The target is a DUF1311 domain-containing protein from Burkholderiaceae.

Target sequence: MRHINFLLSSLCLAVSGSACAATAYSGEFDYMQFQPSATYFSGHTDTEIAHLCKTGEHASNEDLTQCSHREFERVSAQLARKLKAVQSQIERNDKALKDNHAEPLAMPYFAKSDAAWVQYRDSQCYAETYMLGEASERYINFWQCMTSVTRTRIRELDTVLRN

Starting binder sequence: MLTNEELKKILDKLAEKLKEIVEEVIGQKDIEETEQFIQYLMKIIRAVAQLPKKHKDVASEFMKKLAVMIMQLRSALDDIEEELDDDDDN

Predicted structure:
């Protein structure tokens, strides 16, 4: 019985350095190694890209991957602006606390919250993506997940700003 | 045993029905309902991704169609949020 497992391990090792273990749609990936979507769409206008991504007409898997990646880049920029606004509000509040000798300050805890949220987003979206197995759509779904979680966070931060 | 042609016929009919629902959801201009339907489409994609390898090409075609529907729903979210931002924040 244990010899079957060794056979499978030996087969993979015997073909390591070949395509057996390295397909474009298998294994772990680091999303930070993706180039900006603008590099992929070089030579196209924003109108052409928006039409391709909205209609999907004649789109390849890579086109749709980069459409989803581009959307995440857009909402990520929105989040960065919201975070700056929230941080400015917290800084003003913490200044008032310092002036009254009040503790604790809020900024260290907001920073921890943001770091934890980033880890949550990345882990959740890797998990949802890896549930697809070796589907050729794994990267499309990864960026769609990243977009969804980020949009939810932006709305949460809007609540903080409105207080 | 389900053939690729039989599966393609089933999935094409399902995609047509989902596209009609997408149009209805877009017309309602409701952020929460739109987000919930996006999550529903993503669940369908995950279920279809588990089909046997002999069906992978038919499954991939269907999953691409749903990915485009998700992109259309996200474009609709942008339009709703743009309308809300037209209210002056000052």
């Amino acid at each position: 019985m244990r010899h079957i497992n060794f056979l499978l391990s030996s087969l993979c090792l015997a073909v390591s350095g070949s395509a057996c273990a390295a397909t474009a749609y298998s294994g772990e990936f680091d999303y930070m190694q993706f180039q900006p979507s603008a590099t992929y769409f070089s030579g196209h206008t924003d109108t052409e890209i928006a039409h391709l991504c909205k209609t999907g007409e004649h789109a390849s898997n890579e086109d749709l991957t980069q459409c989803s990646h581009r959307e995440f880049e857009r909402v990520s920029a929105q989040l960065a602006r919201k975070l700056k606004a929230v941080q400015s509000q917290i800084e003003r509040n913490d200044k008032a606390l310092k002036d009254n000798h009040a503790e604790p300050l809020a900024m260290p805890y907001f920073a921890k919250s943001d770091a934890a949220w980033v880890q949550y987003r990345d882990s959740q979206c890797y998990a949802e993506t890896y549930m697809l197995g070796e589907a050729s759509e794994r990267y499309i779904n990864f960026w769609q997940c990243m977009t969804s979680v980020t949009r939810t966070r932006i709305r949460e931060l809007d609540t903080v700003l409105r207080n | 045993m389900l053939t690729n042609e039989e599966l393609k016929k089933i999935l094409d009919k399902l995609a047509e029905k989902l596209k009609e629902i997408v149009e209805e959801v877009i017309g309602q201009k409701d952020i929460e309902e739109t987000e919930q339907f996006i999550q529903y489409l993503m669940k369908i994609i995950r279920a279809v991704a588990q089909l046997p390898k002999k069906h992978k090409d038919v499954a991939s075609e269907f999953m691409k169609k749903l990915a485009v529907m998700i992109m259309q729903l996200r474009s609709a979210l942008d339009d709703i949020e743009e309308e809300l931002d037209d209210d002056d924040d000052n």

Every structure and effect described here comes from computational prediction, not measurement.

## Design 1

As far as binding the target goes, lysine in place of the binder's Ile31 with glutamine in place of Ala67 is predicted to be detrimental. Ile31 rests against target Arg155, so lysine puts like charges together. Gln67 touches target Ile140 and hydrogen-bonds to Gln144, as alanine's backbone does. Repulsion may be the cost, though neither substitution is tested alone. Both are dropped.

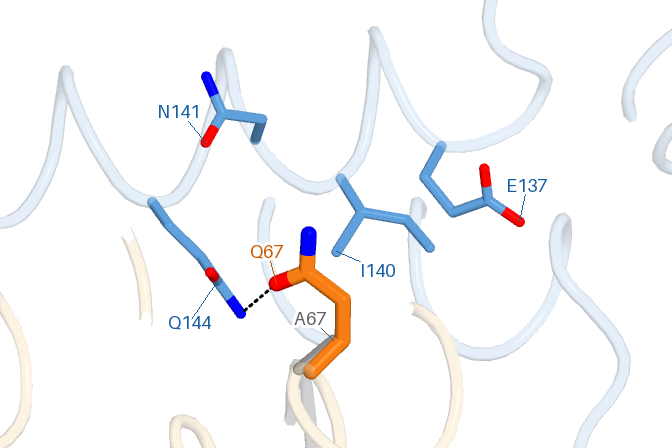
Ala67 (gray) to glutamine (orange), with target Ile140 and Gln144 in blue. In every panel, a dashed line is a polar contact in that particular model; only those that persist from model to model count as bonds in the text.

## Design 2

With aspartate in place of the binder's Glu35, predicted affinity is flat. The shorter acid stops packing against target Arg155 but retains the salt bridge, suggesting that the extra length matters little. The parent sequence stands.

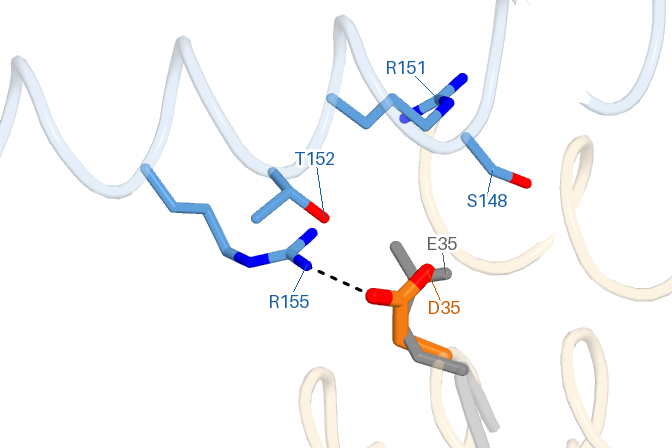
Glu35 to aspartate, with target Ser148, Arg151 and Arg155.

## Design 3

With leucine in place of the binder's Met42 and valine in place of Met63, modelled binding seems weaker than for the parent sequence. Met42 lies against target Gln144 and Cys145, and Met63 against target Glu137. Branched side chains may fit less well than flexible methionines, but no reliable binding geometry emerges to confirm this. Both methionines stay.

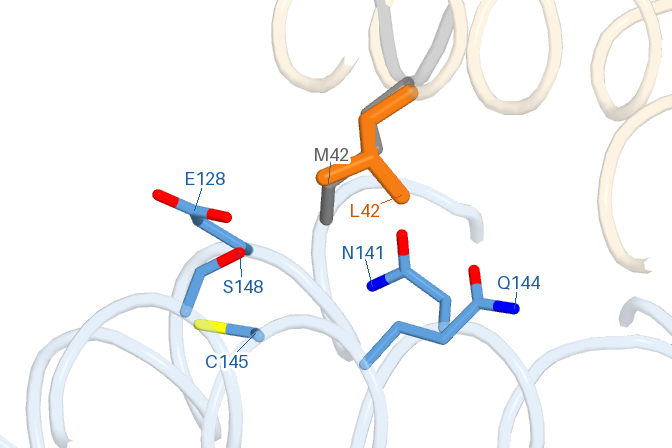
Met42 to leucine, with target Gln144 and Cys145.

## Design 4

For binding, lysine in place of the binder's Arg74 is predicted to be detrimental. The arginine contacts target Thr147 and hydrogen-bonds to Ser148 and the Gln144 backbone. The variant cannot be placed with confidence, so its contacts are unknown, but positive charge alone appears insufficient. Lysine is dropped.

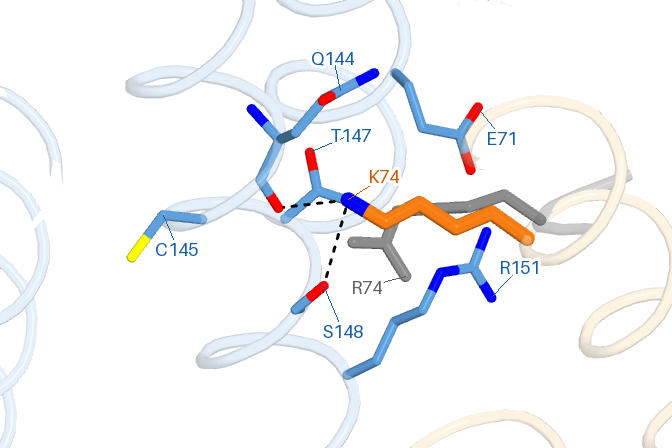
Binder Arg74 to lysine, with target Gln144, Thr147 and Ser148.

## Design 5

Valine in place of the binder's Ala67 leaves computed affinity flat. Valine reaches target Ile140, while the backbone hydrogen bond to target Gln144 disappears, perhaps an even trade. Alanine stays.

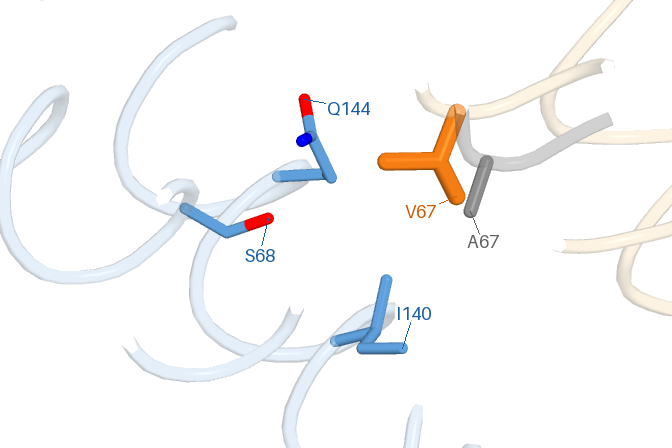
Ala67 to valine, with target Ile140 and Gln144.

## Design 6

With arginine in place of the binder's Met42 and phenylalanine in place of Met71, predicted binding seems level with the parent sequence. Arg42 keeps contact with target Cys145 and trades Gln144 packing for a salt bridge to Glu128. Phe71 remains on target Cys67 but touches Ser68 instead of Leu64. Both sites seem to accept other large side chains, though opposing effects could cancel. Neither is kept.

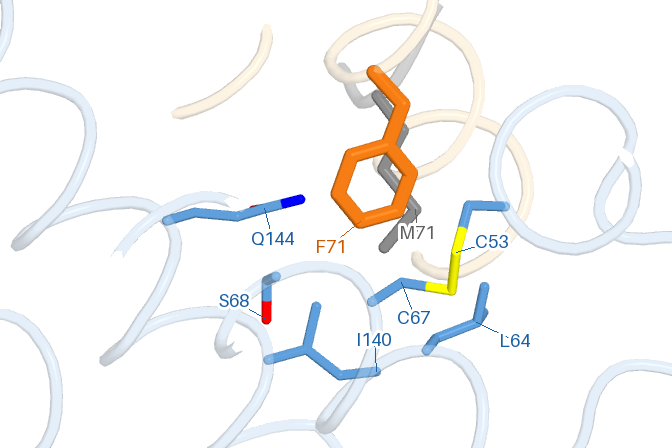
Met71 to phenylalanine, with target Leu64, Cys67 and Ser68.

## Design 7

With threonine in place of the binder's Ile70 and glutamine in place of its Arg74, predicted affinity is sharply up. Thr70 sits against target Gln144, as isoleucine does. Gln74 gives up arginine's hydrogen bonds to target Gln144 and Ser148, lies against Glu71 and Thr147, and hydrogen-bonds to Arg151 through both side chain and backbone.

A neutral amide plausibly suits the neighborhood of target Arg151 better than positively charged arginine or lysine, although threonine may share the credit. This design becomes the parent sequence.

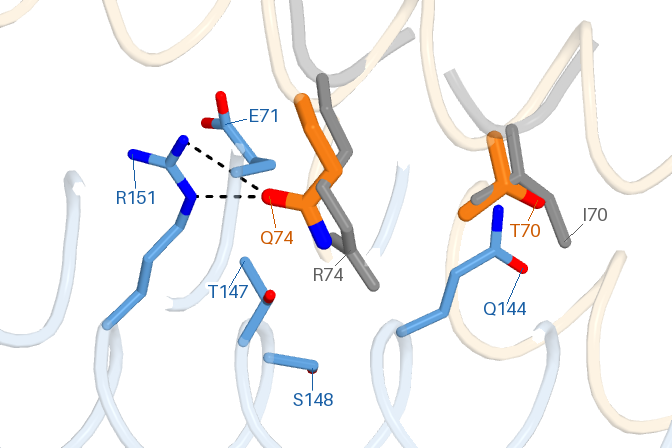
Binder Arg74 to glutamine and Ile70 to threonine, with target Glu71, Gln144 and Arg151.

## Design 8

As far as binding goes, glutamate in place of the binder's Asp85 is predicted to be neutral. Neither acid makes a lasting target contact in this background, and the parent sequence is unchanged.

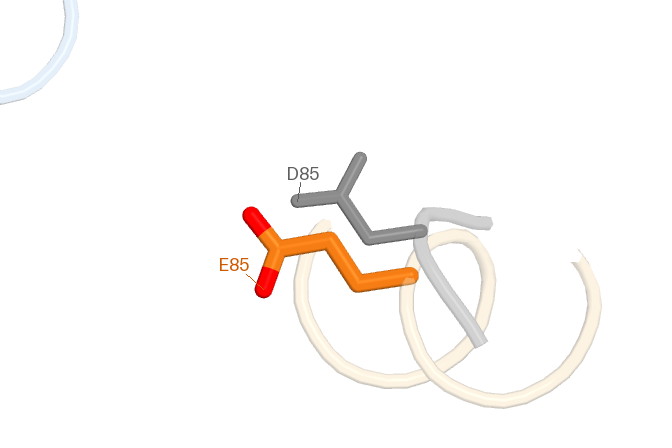
Asp85 to glutamate, with no target residue close enough to draw.

## Design 9

With isoleucine in place of the binder's Met63 and lysine in place of Leu77, modelled binding seems far weaker than for the parent sequence. Ile63 preserves the contact with target Glu137. Lys77 still lies against target Arg151 but brings positive charge close to it and Arg155, and binder Glu35 loses its salt bridge to the latter. Repulsion is the likelier explanation, though it is not isolated. Both are dropped.

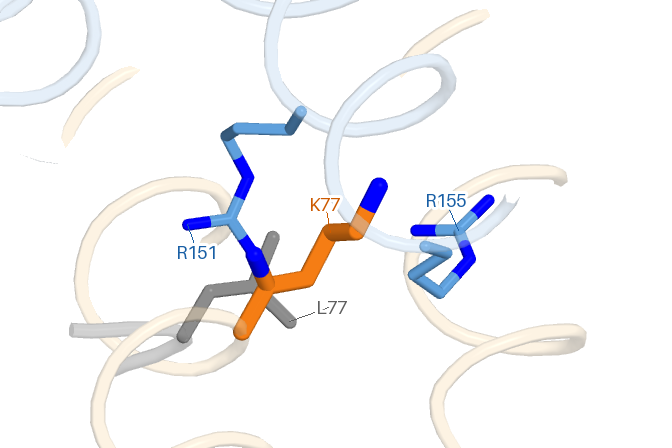
Leu77 to lysine, with target Arg151 and Arg155.

## Design 10

Tryptophan in place of the binder's Glu35 with asparagine in place of Leu77 is predicted to be highly detrimental to binding. Trp35 forfeits the salt bridge to target Arg155 and only grazes Ser148. Asn77 loses leucine's contact with target Arg151, and binder Gln74 no longer hydrogen-bonds to that arginine. The pair seems to loosen the hold on this basic patch and is discarded.

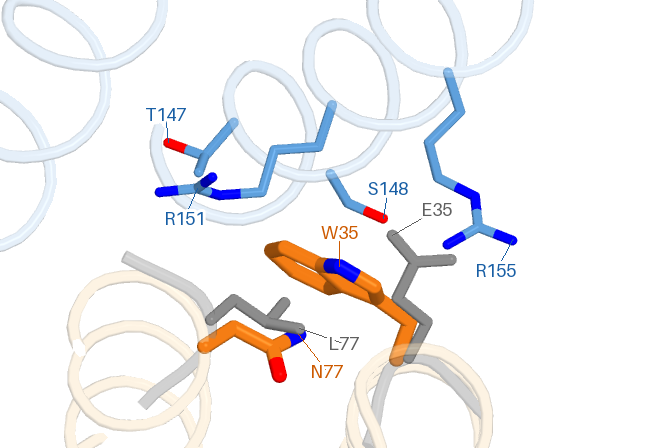
Glu35 to tryptophan and Leu77 to asparagine, with target Ser148, Arg151 and Arg155.

## Design 11

With asparagine in place of the binder's Ile45, expected affinity is flat. Isoleucine only brushes target Leu132 and Asn141. Asparagine adds a hydrogen bond to the latter, possibly offset by binder Met42 leaving target Cys145. The parent sequence stands.

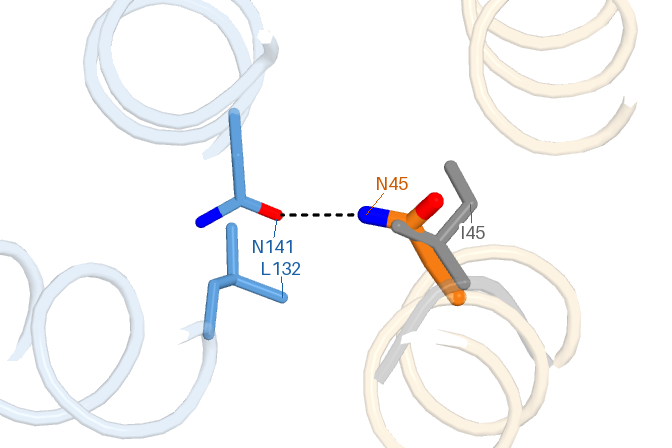
Ile45 to asparagine, with target Leu132 and Asn141.

## Design 12

With phenylalanine in place of the binder's Lys64 and isoleucine in place of Ala67, predicted binding seems much weaker than for the parent sequence. Phe64 keeps contact with target Leu64 but exchanges Glu137 for Asn61. Ile67 loses the backbone hydrogen bond to target Gln144 and meets Leu64, Glu137 and Ile140. Removing a positive charge near that glutamate while adding nonpolar bulk against it may be costly. Neither is kept.

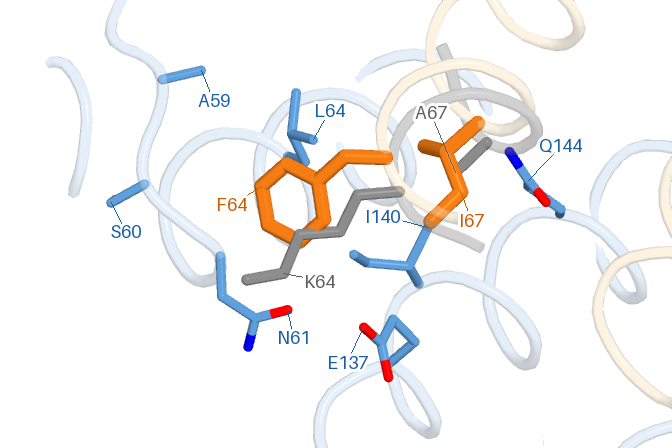
Lys64 to phenylalanine and Ala67 to isoleucine, with target Asn61, Leu64, Glu137 and Ile140.

## Design 13

For binding the target, serine in place of the binder's Thr70 with tyrosine in place of Asp78 is computed to be detrimental. Ser70 scarcely reaches target Gln144. Tyr78 leans on target Arg74 and Gln78, surrendering aspartate's salt bridges to target Arg74 and Arg151. Either loss could be responsible, and both substitutions are dropped.

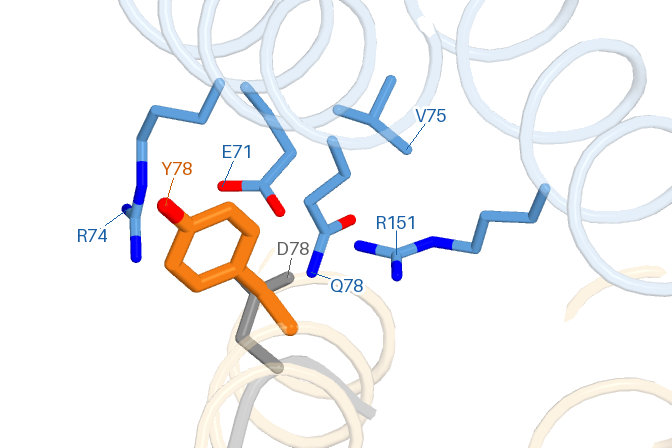
Asp78 to tyrosine, with target Arg74, Gln78 and Arg151.

## Design 14

With valine in place of the binder's Ile45 and serine in place of Asp78, predicted affinity is up. Val45 only skims target Leu132. Asp78 pairs with two target arginines but also sits near the target's negatively charged Glu71, whereas Ser78 hydrogen-bonds to both Glu71 and Arg151.

A small hydroxyl may relieve repulsion while making polar contacts that tyrosine does not, although valine's share is unknown. The gain comes despite binder Glu35 and Glu81 also losing salt bridges. Both substitutions are carried forward.

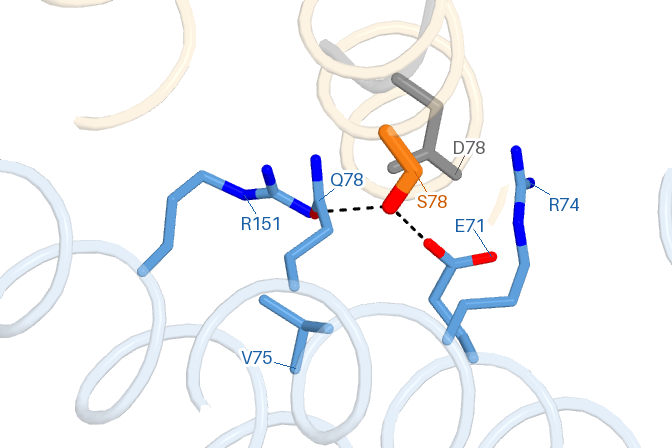
Asp78 to serine, with target Glu71, Arg74 and Arg151.

## Design 15

With glutamate in place of the binder's Asp85, modelled binding seems stronger than for the parent sequence. Unlike in design 8, Asp85 already forms a salt bridge to target Arg81. Glutamate keeps it, and binder Glu81 gains one to target Lys82. The longer acid may help only once this end of the third helix engages the target. Glu85 is carried forward.

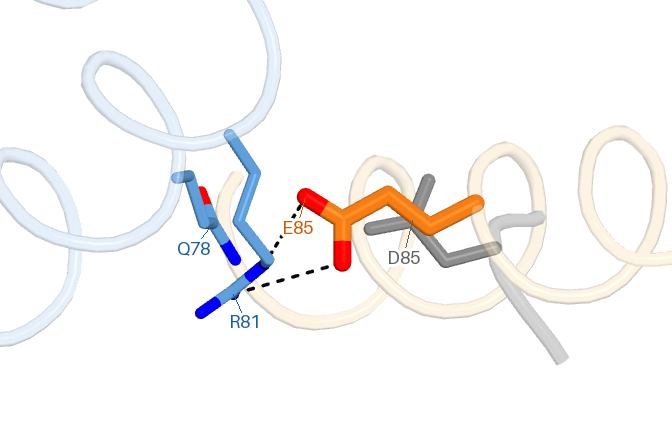
Asp85 to glutamate, with target Gln78 and Arg81.

## Design 16

As far as binding goes, alanine in place of the binder's Val68 with lysine in place of Met71 is predicted to be strongly detrimental. Both original residues cover target Leu64, and the methionine also meets Cys67. Shrinking one and charging the other probably disrupts this hydrophobic patch, but the modelled complex is too uncertain to show how. Neither is kept.

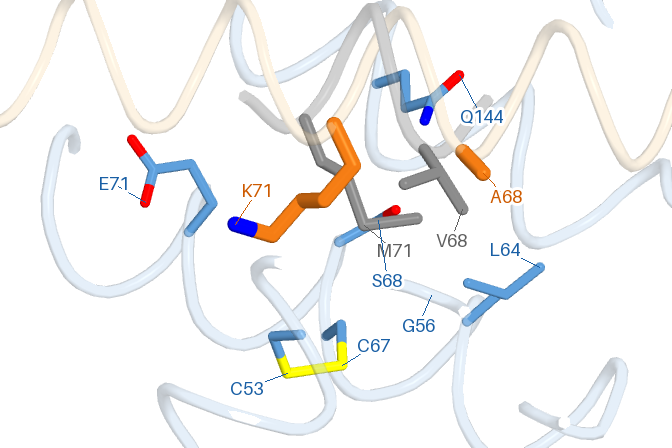
Met71 to lysine and Val68 to alanine, with target Leu64 and Cys67.

## Design 17

With asparagine in place of the binder's Val45 and tyrosine in place of Gln74, predicted affinity is sharply down. Asn45 again hydrogen-bonds to target Asn141. Tyr74 lies against target Glu71, Thr147 and Arg151 but loses glutamine's hydrogen bond to the Gln144 backbone, and binder Met42 and Ala49 lose packing too. Since Asn45 is neutral in design 11, albeit in another background, the bulky ring is the likelier cause. Both are dropped.

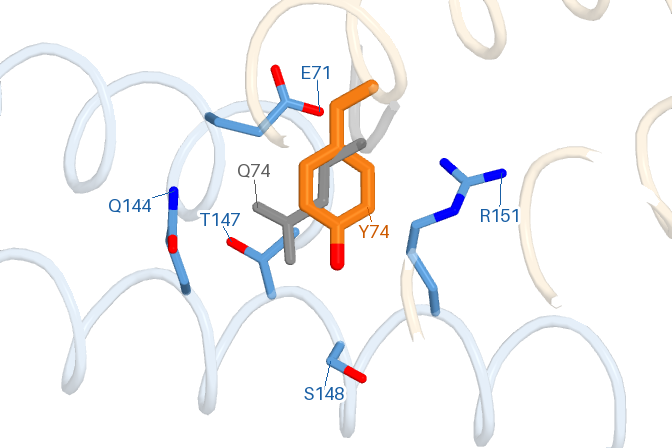
Gln74 to tyrosine, with target Glu71, Gln144, Thr147 and Arg151.

## What the predictions favor

Design 15 is the best overall and is predicted to bind far better than the start. It carries Val45, Thr70, Gln74, Ser78 and Glu85.

Final binder sequence: MLTNEELKKILDKLAEKLKEIVEEVIGQKDIEETEQFIQYLMKIVRAVAQLPKKHKDVASEFMKKLAVMTMQLQSALSDIEEELEDDDDN

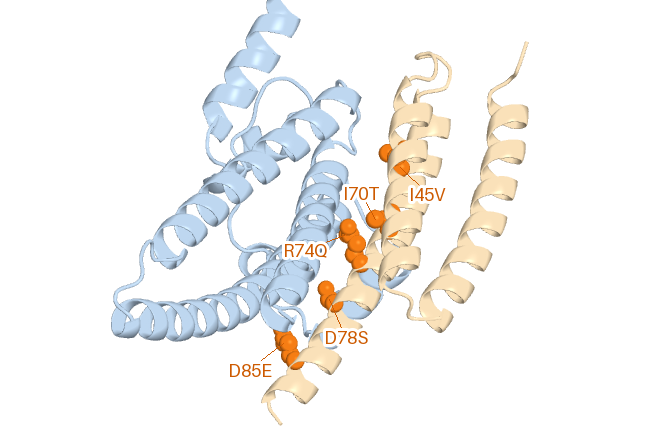
The final complex, with the target pale blue, the binder pale orange and side chains that differ from the start as orange spheres.

The predictions favor nonpolar packing from binder Val68 and Met71 on the target's Leu64 and Cys67 patch, and from binder Ile31 and Leu77 along target Arg155 and Arg151. The binder's second helix supplies a long side chain at 42 against target Cys145, while its Arg46, never varied, pairs with target Glu128. Near target Glu137, the favored binder retains Met63, Lys64 and a small residue at 67.

Facing the target's polar and mixed-charge surface around Glu71, Gln144 and Arg151, the predictions prefer uncharged polar residues: threonine at binder position 70, glutamine at 74 and serine at 78, each introduced as part of a pair. Acids at binder positions 79, 81, 82 and 85 complement target Arg74, Arg81, Lys82 and Arg155.

The predictions argue against lysine at binder position 74 and, on the evidence of paired substitutions only, against lysine at 31, 71 or 77, asparagine at 77, isoleucine at 67, and aromatic rings at 35, 64, 74 or 78.